The target is excisionase: MTLLTAQEIMQKYHYKKSTFYERRKECLLSDYQDAVILDGKTLINERRWEEFIQYRSEKKKRKLMGID

The starting antibody Fv, numbered sequentially along each chain: VH: EVQLLESGGGLVQPGGSLRLSCAASGFTFSIYDMSWVRQAPGKGLEWVSSIHVILGETYYADSVKGRFTISRDNSKNTLYLQMNSLRAEDTAVYYCARDYKEPGQPPIPFAVWGQGTTVTVSS VL: QAVLTQPASLSASPGASASLTCTLRSGINVRFFPIYWYQQKPGSPPQYLLRYHSDSDKQQGSGVPSRFSGSKDASANAGILLISGLQSEDEADYYCMIRDYIVLVFGGGTKLTVL

The two are predicted to dock like this:
Amino acid sequence: MTLLTAQEIMQKYHYKKSTFYERRKECLLSDYQDAVILDGKTLINERRWEEFIQYRSEKKKRKLMGID
Amino acid sequence: EVQLLESGGGLVQPGGSLRLSCAASGFTFSIYDMSWVRQAPGKGLEWVSSIHVILGETYYADSVKGRFTISRDNSKNTLYLQMNSLRAEDTAVYYCARDYKEPGQPPIPFAVWGQGTTVTVSS
Amino acid sequence: QAVLTQPASLSASPGASASLTCTLRSGINVRFFPIYWYQQKPGSPPQYLLRYHSDSDKQQGSGVPSRFSGSKDASANAGILLISGLQSEDEADYYCMIRDYIVLVFGGGTKLTVL
């Protein structure tokens, strides 16, 4: 299990600060909320975050195709 | 022991209002997401509404948006559903449900259920 | 059109196995969705059984016998609840459920009869 800080996630995925915290909120409202660990600061389970991102990508595709 | 007990159901005319309550015991109520799920006579389960601990955000099924309001009072360990502009299709048993959470695991929606309270909307 | 489709009824003999399917609507891919399963007996509230996403991401409800298990059939775009060693007490309605962001959707339910 690999835990990354908010800074490390932002660097890895090239997120602006506002984008990361928006995505964190989306993640906390999903089936993948266990990717986010709040313990004084934000820690991210990298494997679970990648699964969340794949889910989010699929949801965006459904929206663009008018299926959702 | 974890328990959820719904009350406030009854017979009401179309266009009327009811407020359902769900008394919670045996756990720290304030840290759990809570939901209402209903079941019309002889029919399946339908999610109605949820209230999330994160920022107190509330969400509703399209069938009830604008008519129903979910709320909670943590000091009383009680979940509420205010139902306005009731319709015949709102006739159902209404269940209160709690998530289940374990450290390091995804949450489980509707892991604990109450016994239900019956709402009948009839002329 | 229904997001989740379950057969209305299924019968099986005691000691046999039952395979209950939960098919996602075309365009909604089962691989992205944990499938949650609930059991309901007449006159009682539903009870949570298990969640299946993958073999490395699954959870069995407390007190739920190991003869209940989840899986997915990707070619059918479906979640599956397998009940082996059927007992008379397994006669019940079974519901699948998914979360799509903030929306939760149940299937229509399958009535399992053990004859």

Structures and outcomes alike are computational predictions, with no assay behind them.

Step 1 changes light tyrosine 36 to glutamate and light arginine 99 to tyrosine. The variant's predicted affinity for the target falls sharply. In the parent sequence, light Tyr36 hydrogen-bonds to target Asp31, while light Arg99 forms a salt bridge with it and lies against target Ser30. The variant cannot be placed reliably on the target. Removing a positive charge and adding a negative one beside an aspartate is a plausible cause, though the replacements are not tested separately. Neither is kept.

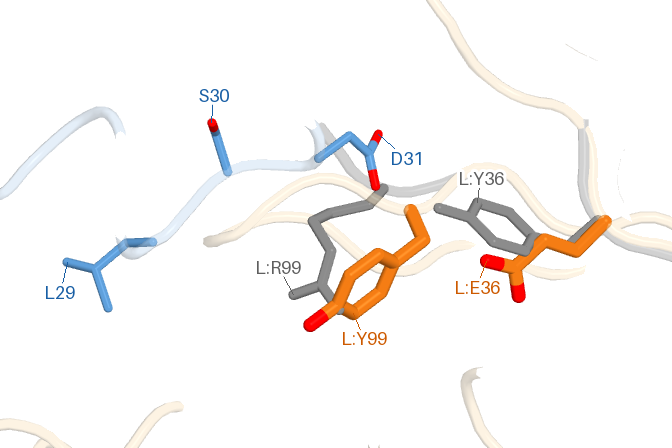
Light Arg99 to tyrosine and Tyr36 to glutamate, overlaid on the parent's pose, with old side chains gray, new ones orange and target Leu29, Ser30 and Asp31 blue. Throughout, dashed lines are the polar contacts of just the one model drawn; only those that persist from model to model count as bonds in the text.

Step 2 flags heavy lysine 101 to threonine with light asparagine 29 to tyrosine: predicted to bind more loosely than the parent sequence. Heavy Lys101 grazes target Gln33, whereas threonine finds no lasting contact. Light Tyr29 rests against target Glu58, which the asparagine only brushes. These small changes do not explain the loss, and the pair is dropped.

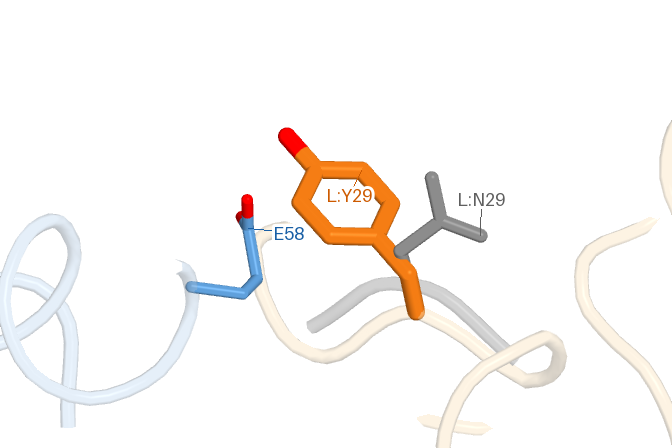
Light Asn29 to tyrosine, beside target Glu58.

In step 3, the variant with light tyrosine 36 to glutamate and light histidine 53 to lysine is expected to bind more tightly than the parent sequence. Light His53 hardly reaches target Tyr32. Lysine hydrogen-bonds to it and forms a salt bridge with target Glu51, despite the nearby positive charge of target Arg48. Light Glu36 gives up the hydrogen bond to target Asp31 and sets a like charge beside it. Elsewhere, heavy Gly104 gains a backbone hydrogen bond with target Val36, and heavy Pro106 leaves target Asp34.

The lysine's polar contacts may outweigh an awkward glutamate. Since light Glu36 is tolerated here, suspicion for step 1 shifts toward the loss of light Arg99. Both replacements enter the parent sequence.

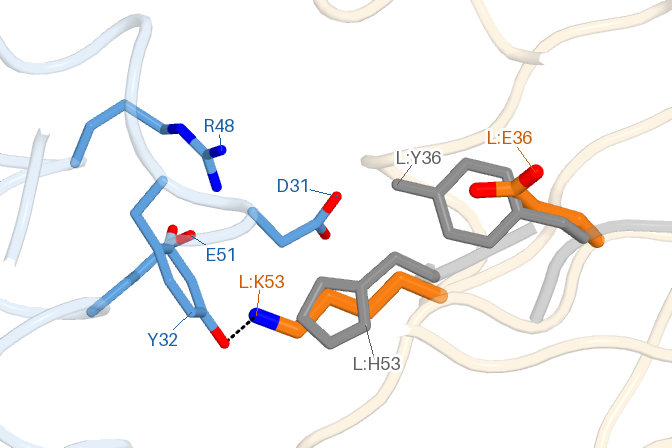
Light His53 to lysine and Tyr36 to glutamate, with target Asp31, Tyr32, Arg48 and Glu51.

Step 4, light proline 34 to phenylalanine: a predicted improvement on the parent sequence. The proline, in CDR-L1, sits against target Asp31, while the phenylalanine only skims target Asp31 and Arg48. Heavy Glu57 gains packing against target Leu29. The local contacts do not account for the gain, although releasing proline's backbone constraint might let the loop settle differently. Light Phe34 is carried forward.

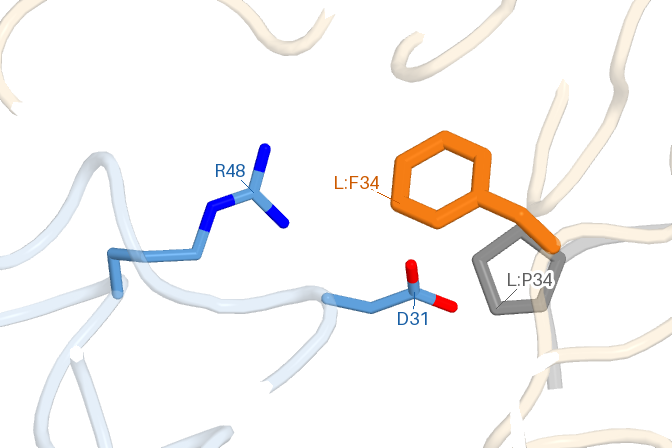
Light Pro34 to phenylalanine, near target Asp31 and Arg48.

Step 5 changes heavy tyrosine 100 to phenylalanine, and predicted affinity is maintained. Without its hydroxyl, this CDR-H3 residue loses a hydrogen bond to target Asp31, but the ring still lies against target Gln33. That bond appears to contribute little. The parent sequence keeps its tyrosine.

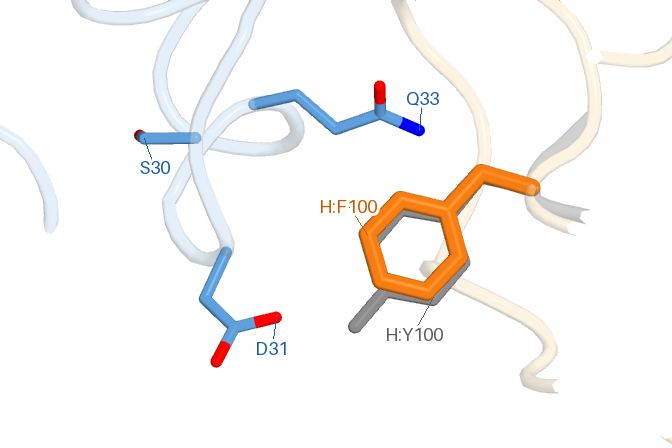
Heavy Tyr100 to phenylalanine, with target Ser30, Asp31 and Gln33.

Step 6 flags light phenylalanine 34 to leucine with light arginine 99 to leucine: predicted to be far looser than the parent sequence. Light Phe34 has only glancing contacts, but light Arg99 in CDR-L3 both presses against target Asp31 and pairs with its charge. No dependable binding arrangement emerges for the variant. Leucine cannot supply a salt bridge, and the echo of step 1 suggests that the arginine matters, though neither step isolates it. Both replacements are discarded.

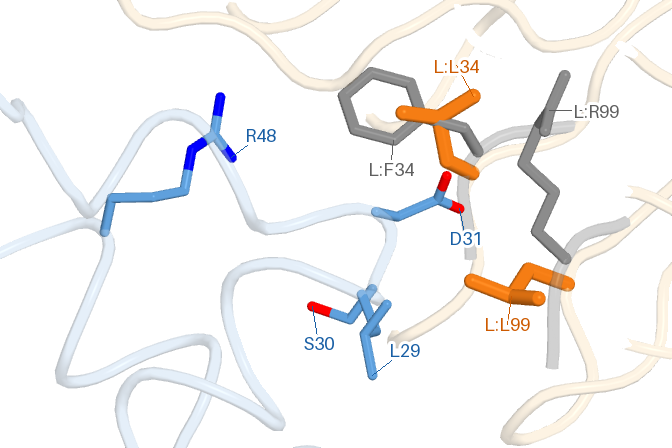
Light Arg99 and Phe34, each to leucine, overlaid on the parent's pose with target Leu29, Ser30, Asp31 and Arg48.

Taken alone in step 7, light glycine 27 to valine is expected to bind much less tightly than the parent sequence. Valine fits against target Arg62 and Ile67, which glycine scarcely meets. However, light Tyr101 loses its packing against target Ser30 and Lys59, and heavy Glu57 parts from target Leu29. A branched side chain may restrict CDR-L1 or nudge the target aside, gaining local contact at the expense of the wider fit. Glycine stays.

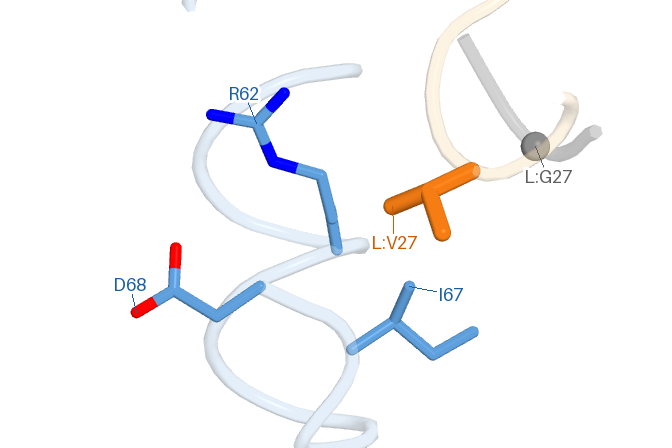
Light Gly27 to valine, near target Arg62, Ile67 and Asp68.

Step 8, light aspartate 100 to glutamate: a large predicted regression from the parent sequence. This CDR-L3 aspartate hydrogen-bonds to target Tyr55 and forms salt bridges with target Lys59 and Arg62, although target Asp68 is close. Glutamate retains only a faint touch on target Tyr55, and heavy Glu57 again loses target Leu29. With the charge unchanged, the likely problem is reach: an extra methylene moves the carboxylate out of register with its partners. The replacement is dropped.

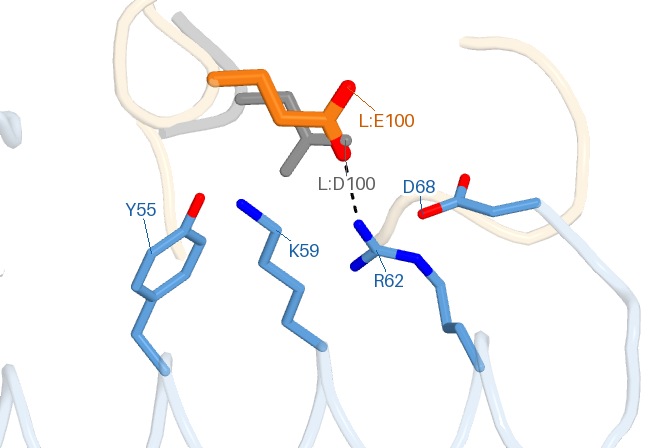
Light Asp100 to glutamate, with target Tyr55, Lys59, Arg62 and Asp68.

Step 9 combines heavy lysine 101 to valine with light phenylalanine 32 to aspartate. Computed affinity decreases steeply. In the parent sequence, light Phe32 lies across target Gln54, Tyr55 and Glu58 on a helix and makes a backbone hydrogen bond to target Tyr32, while heavy Lys101 merely brushes target Gln33. The variant has no trustworthy pose. Trading a broad ring for a small acid near target Glu58 looks costly, but heavy Lys101 also changes in the weaker step 2 variant, so it may contribute. Neither replacement is kept.

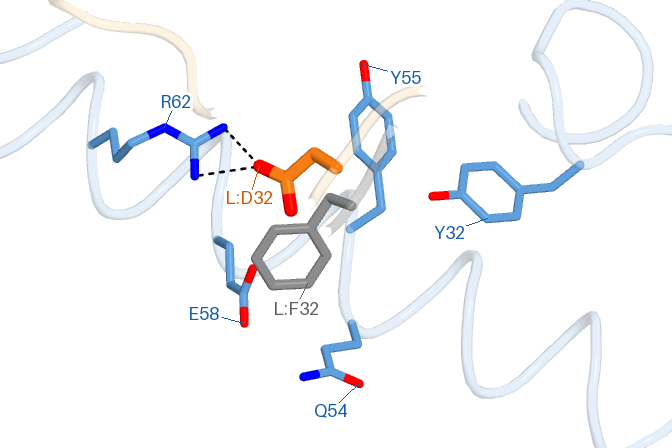
Light Phe32 to aspartate, with target Tyr32, Gln54, Tyr55, Glu58 and Arg62.

Step 10 flags heavy tyrosine 100 to asparagine: probably indistinguishable from the parent sequence in predicted binding. The smaller residue loses the hydrogen bond to target Asp31 and most of the contact with target Gln33, and heavy Glu57 leaves target Leu29. Meanwhile, heavy Pro107 meets target Gln33, light Lys53 settles against target Tyr32, and light Arg25 hydrogen-bonds to the backbone of target Ile67. These gains may offset the losses. The parent sequence is unchanged.

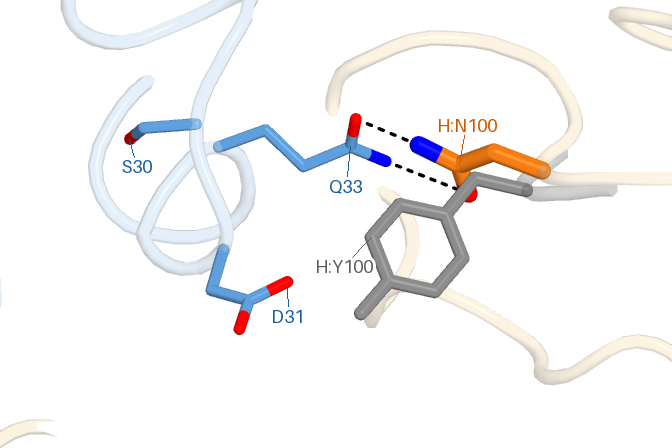
Heavy Tyr100 to asparagine, with target Ser30, Asp31 and Gln33.

In step 11, the variant with heavy tyrosine 100 to leucine and light phenylalanine 34 to aspartate is expected to bind less tightly than the parent sequence. Leucine loses the bond to target Asp31 and only grazes target Gln33, much as the tolerated asparagine does. Light Asp34 puts a negative charge beside target Asp31. Light Lys53 gains packing against target Tyr32 but loses its salt bridge to target Glu51, and light Asp57 also moves away from that glutamate. Repulsion at light Asp34 is the likelier cause, though it is not isolated. The pair is set aside.

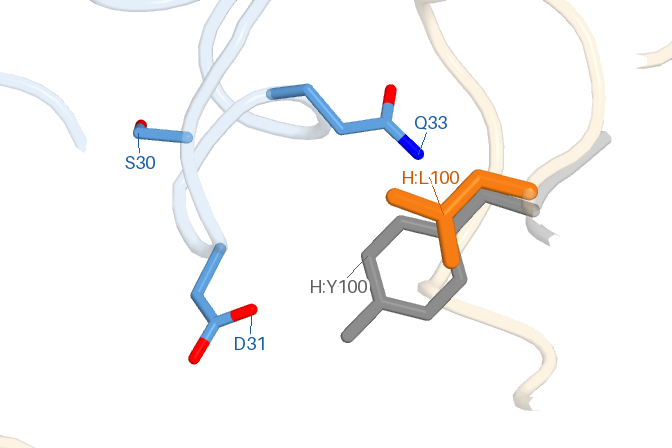
Heavy Tyr100 to leucine, with target Ser30, Asp31 and Gln33.

Step 12, light glutamate 36 to tyrosine: a computed improvement on the parent sequence. The restored tyrosine exchanges a like-charge encounter with target Asp31 for a hydrogen bond and packing. Heavy Pro106 and Pro107 gain contact with target Asp34 and Gln33 respectively, and light Phe34 now rests against target Tyr32. Heavy Tyr100 releases target Asp31 and Gln33, and heavy Glu57 leaves target Leu29.

A neutral donor appears to suit target Asp31 better than another acid does. This suggests that light Lys53 drives the gain in step 3, and shows how a favorable pair can hide a costly member. Light Tyr36 is carried forward.

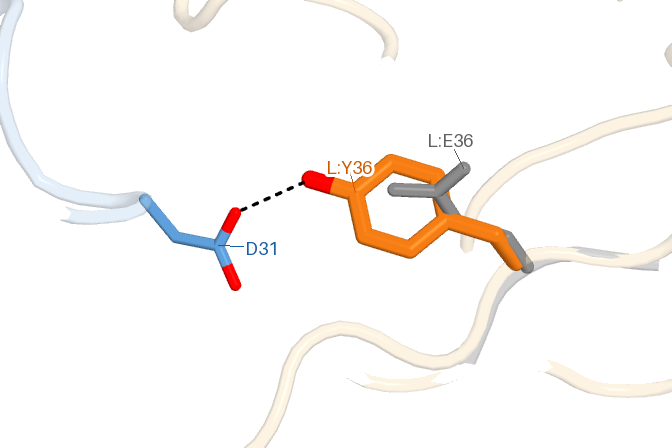
Light Glu36 to tyrosine, beside target Asp31.

Step 13 changes heavy isoleucine 31 to threonine, and modelled affinity holds level. Neither side chain at this CDR-H1 position keeps in touch with the target, which probably explains why added polarity makes little difference. Isoleucine stays.

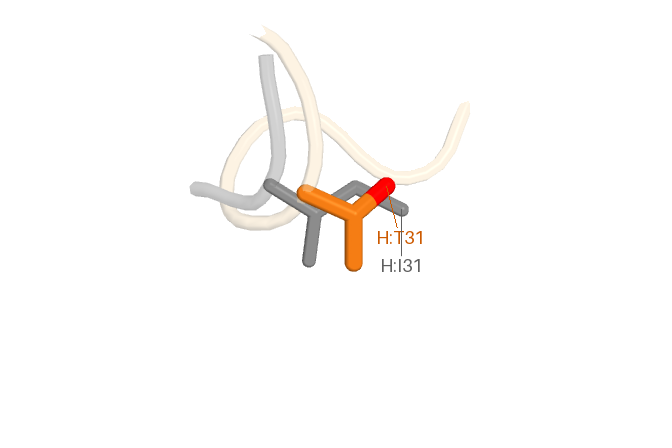
Heavy Ile31 to threonine, with no target residue close enough to draw.

Step 14 flags heavy tyrosine 32 to histidine: predicted to be about level with the parent sequence. Neither ring engages the target consistently. The salt bridge from light Lys53 to target Glu51 disappears without evident cost, so that pairing alone may not explain the lysine's apparent value. The replacement is not adopted.

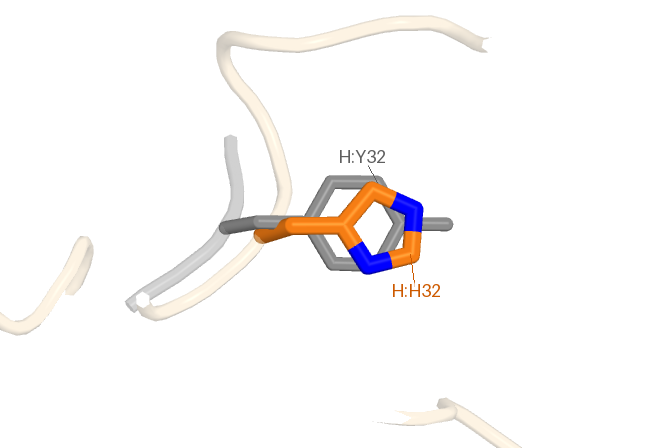
Heavy Tyr32 to histidine, with no target residue in drawing range.

Taken alone in step 15, heavy threonine 58 to proline is expected to bind about as tightly as the parent sequence. This CDR-H2 position has no persistent target contact before or after, and the loop seems to accommodate proline's rigidity. Threonine is retained.

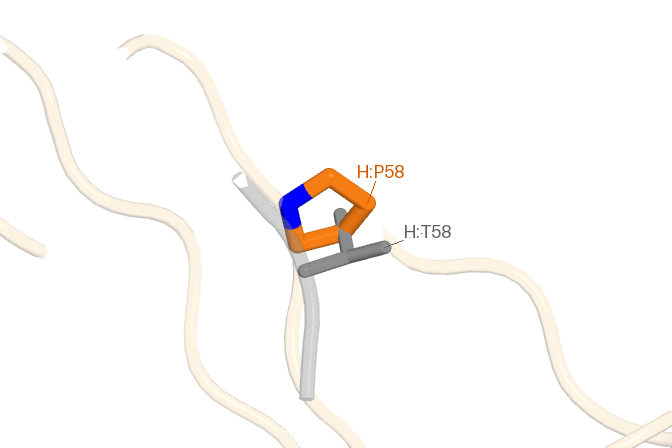
Heavy Thr58 to proline, with no target residue near enough to show.

Step 16, light isoleucine 102 to histidine: no appreciable predicted change from the parent sequence. Histidine only skims target Leu29, where isoleucine sits snugly. Heavy His52 also loses that leucine, and light Lys53 trades its salt bridge with target Glu51 for packing against target Tyr32. Light Arg99 exchanges contact with target Ser30 for a hydrogen bond to the backbone of target Leu29, and light Asp100 adds packing against target Lys59. The rearrangements seem to balance, and isoleucine stays.

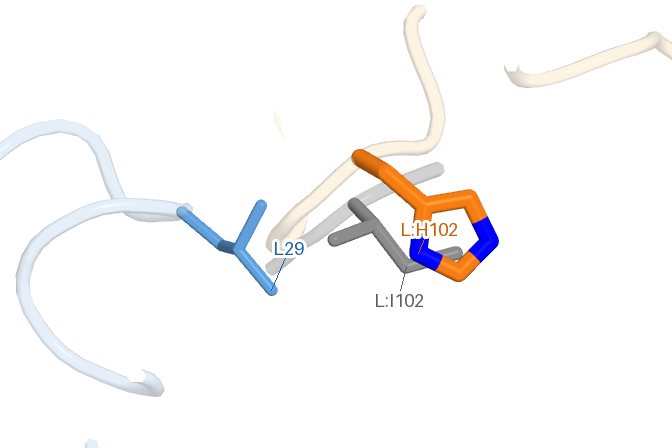
Light Ile102 to histidine, beside target Leu29.

Step 17 changes light aspartate 100 to phenylalanine. Predicted affinity decreases greatly. The ring leans on target Arg62 but forfeits the hydrogen bond to target Tyr55 and the salt bridges to target Lys59 and Arg62. Light Phe32 also loses its packing against target Tyr55. New contacts from light Arg25 and Ile28 to target Ile67, and from light Ile28 to target Arg62, apparently cannot replace a well-placed carboxylate. Aspartate is retained.

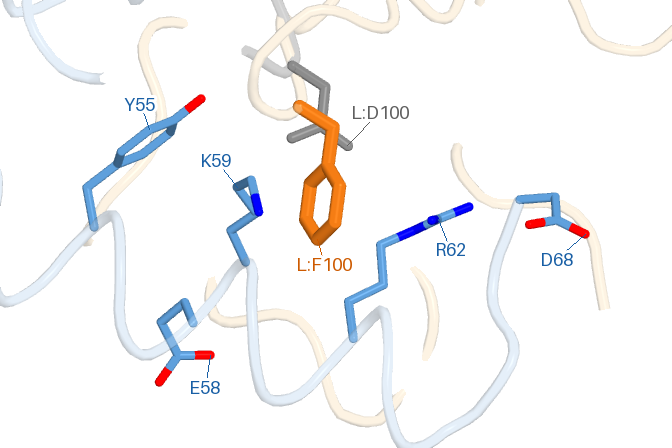
Light Asp100 to phenylalanine, with target Tyr55, Glu58, Lys59, Arg62 and Asp68.

The best design comes from step 12. It differs from the start by light proline 34 to phenylalanine and light histidine 53 to lysine, and is predicted to bind far better, with a confidently modelled interface.

Its sequence: VH: EVQLLESGGGLVQPGGSLRLSCAASGFTFSIYDMSWVRQAPGKGLEWVSSIHVILGETYYADSVKGRFTISRDNSKNTLYLQMNSLRAEDTAVYYCARDYKEPGQPPIPFAVWGQGTTVTVSS VL: QAVLTQPASLSASPGASASLTCTLRSGINVRFFFIYWYQQKPGSPPQYLLRYKSDSDKQQGSGVPSRFSGSKDASANAGILLISGLQSEDEADYYCMIRDYIVLVFGGGTKLTVL

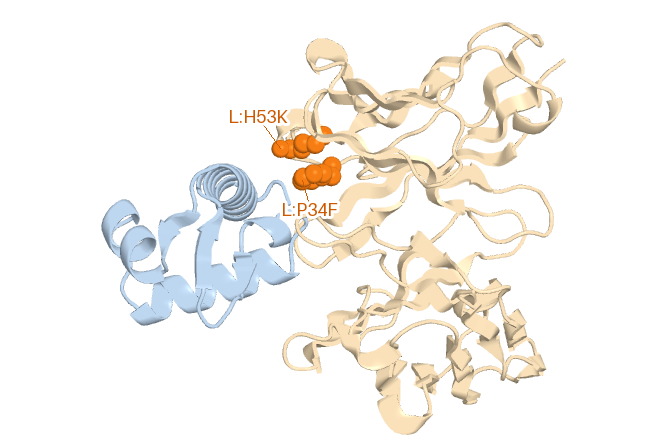
The whole final complex, with the target pale blue, the binder pale orange and side chains that differ from the start as orange spheres.

The predictions favor an interface carried largely by the light chain. Target Asp31 is best served by a hydrogen-bond donor at light Tyr36 and, judging from paired replacements, a positive charge at light Arg99. Target Tyr55, Lys59 and Arg62 call for the short acid of light Asp100, and the helical face beside them appears to want the aromatic ring of light Phe32. Phenylalanine is preferred to proline at light position 34, and lysine probably suits light position 53, near target Tyr32 and Glu51.

The predictions argue against acids beside target Asp31, a longer or nonpolar side chain at light Asp100, and added bulk at light Gly27, even where it makes new contacts. Heavy positions 31, 32, 58 and 100 and light position 102 accept the single replacements tried, with no clear predicted gain or loss.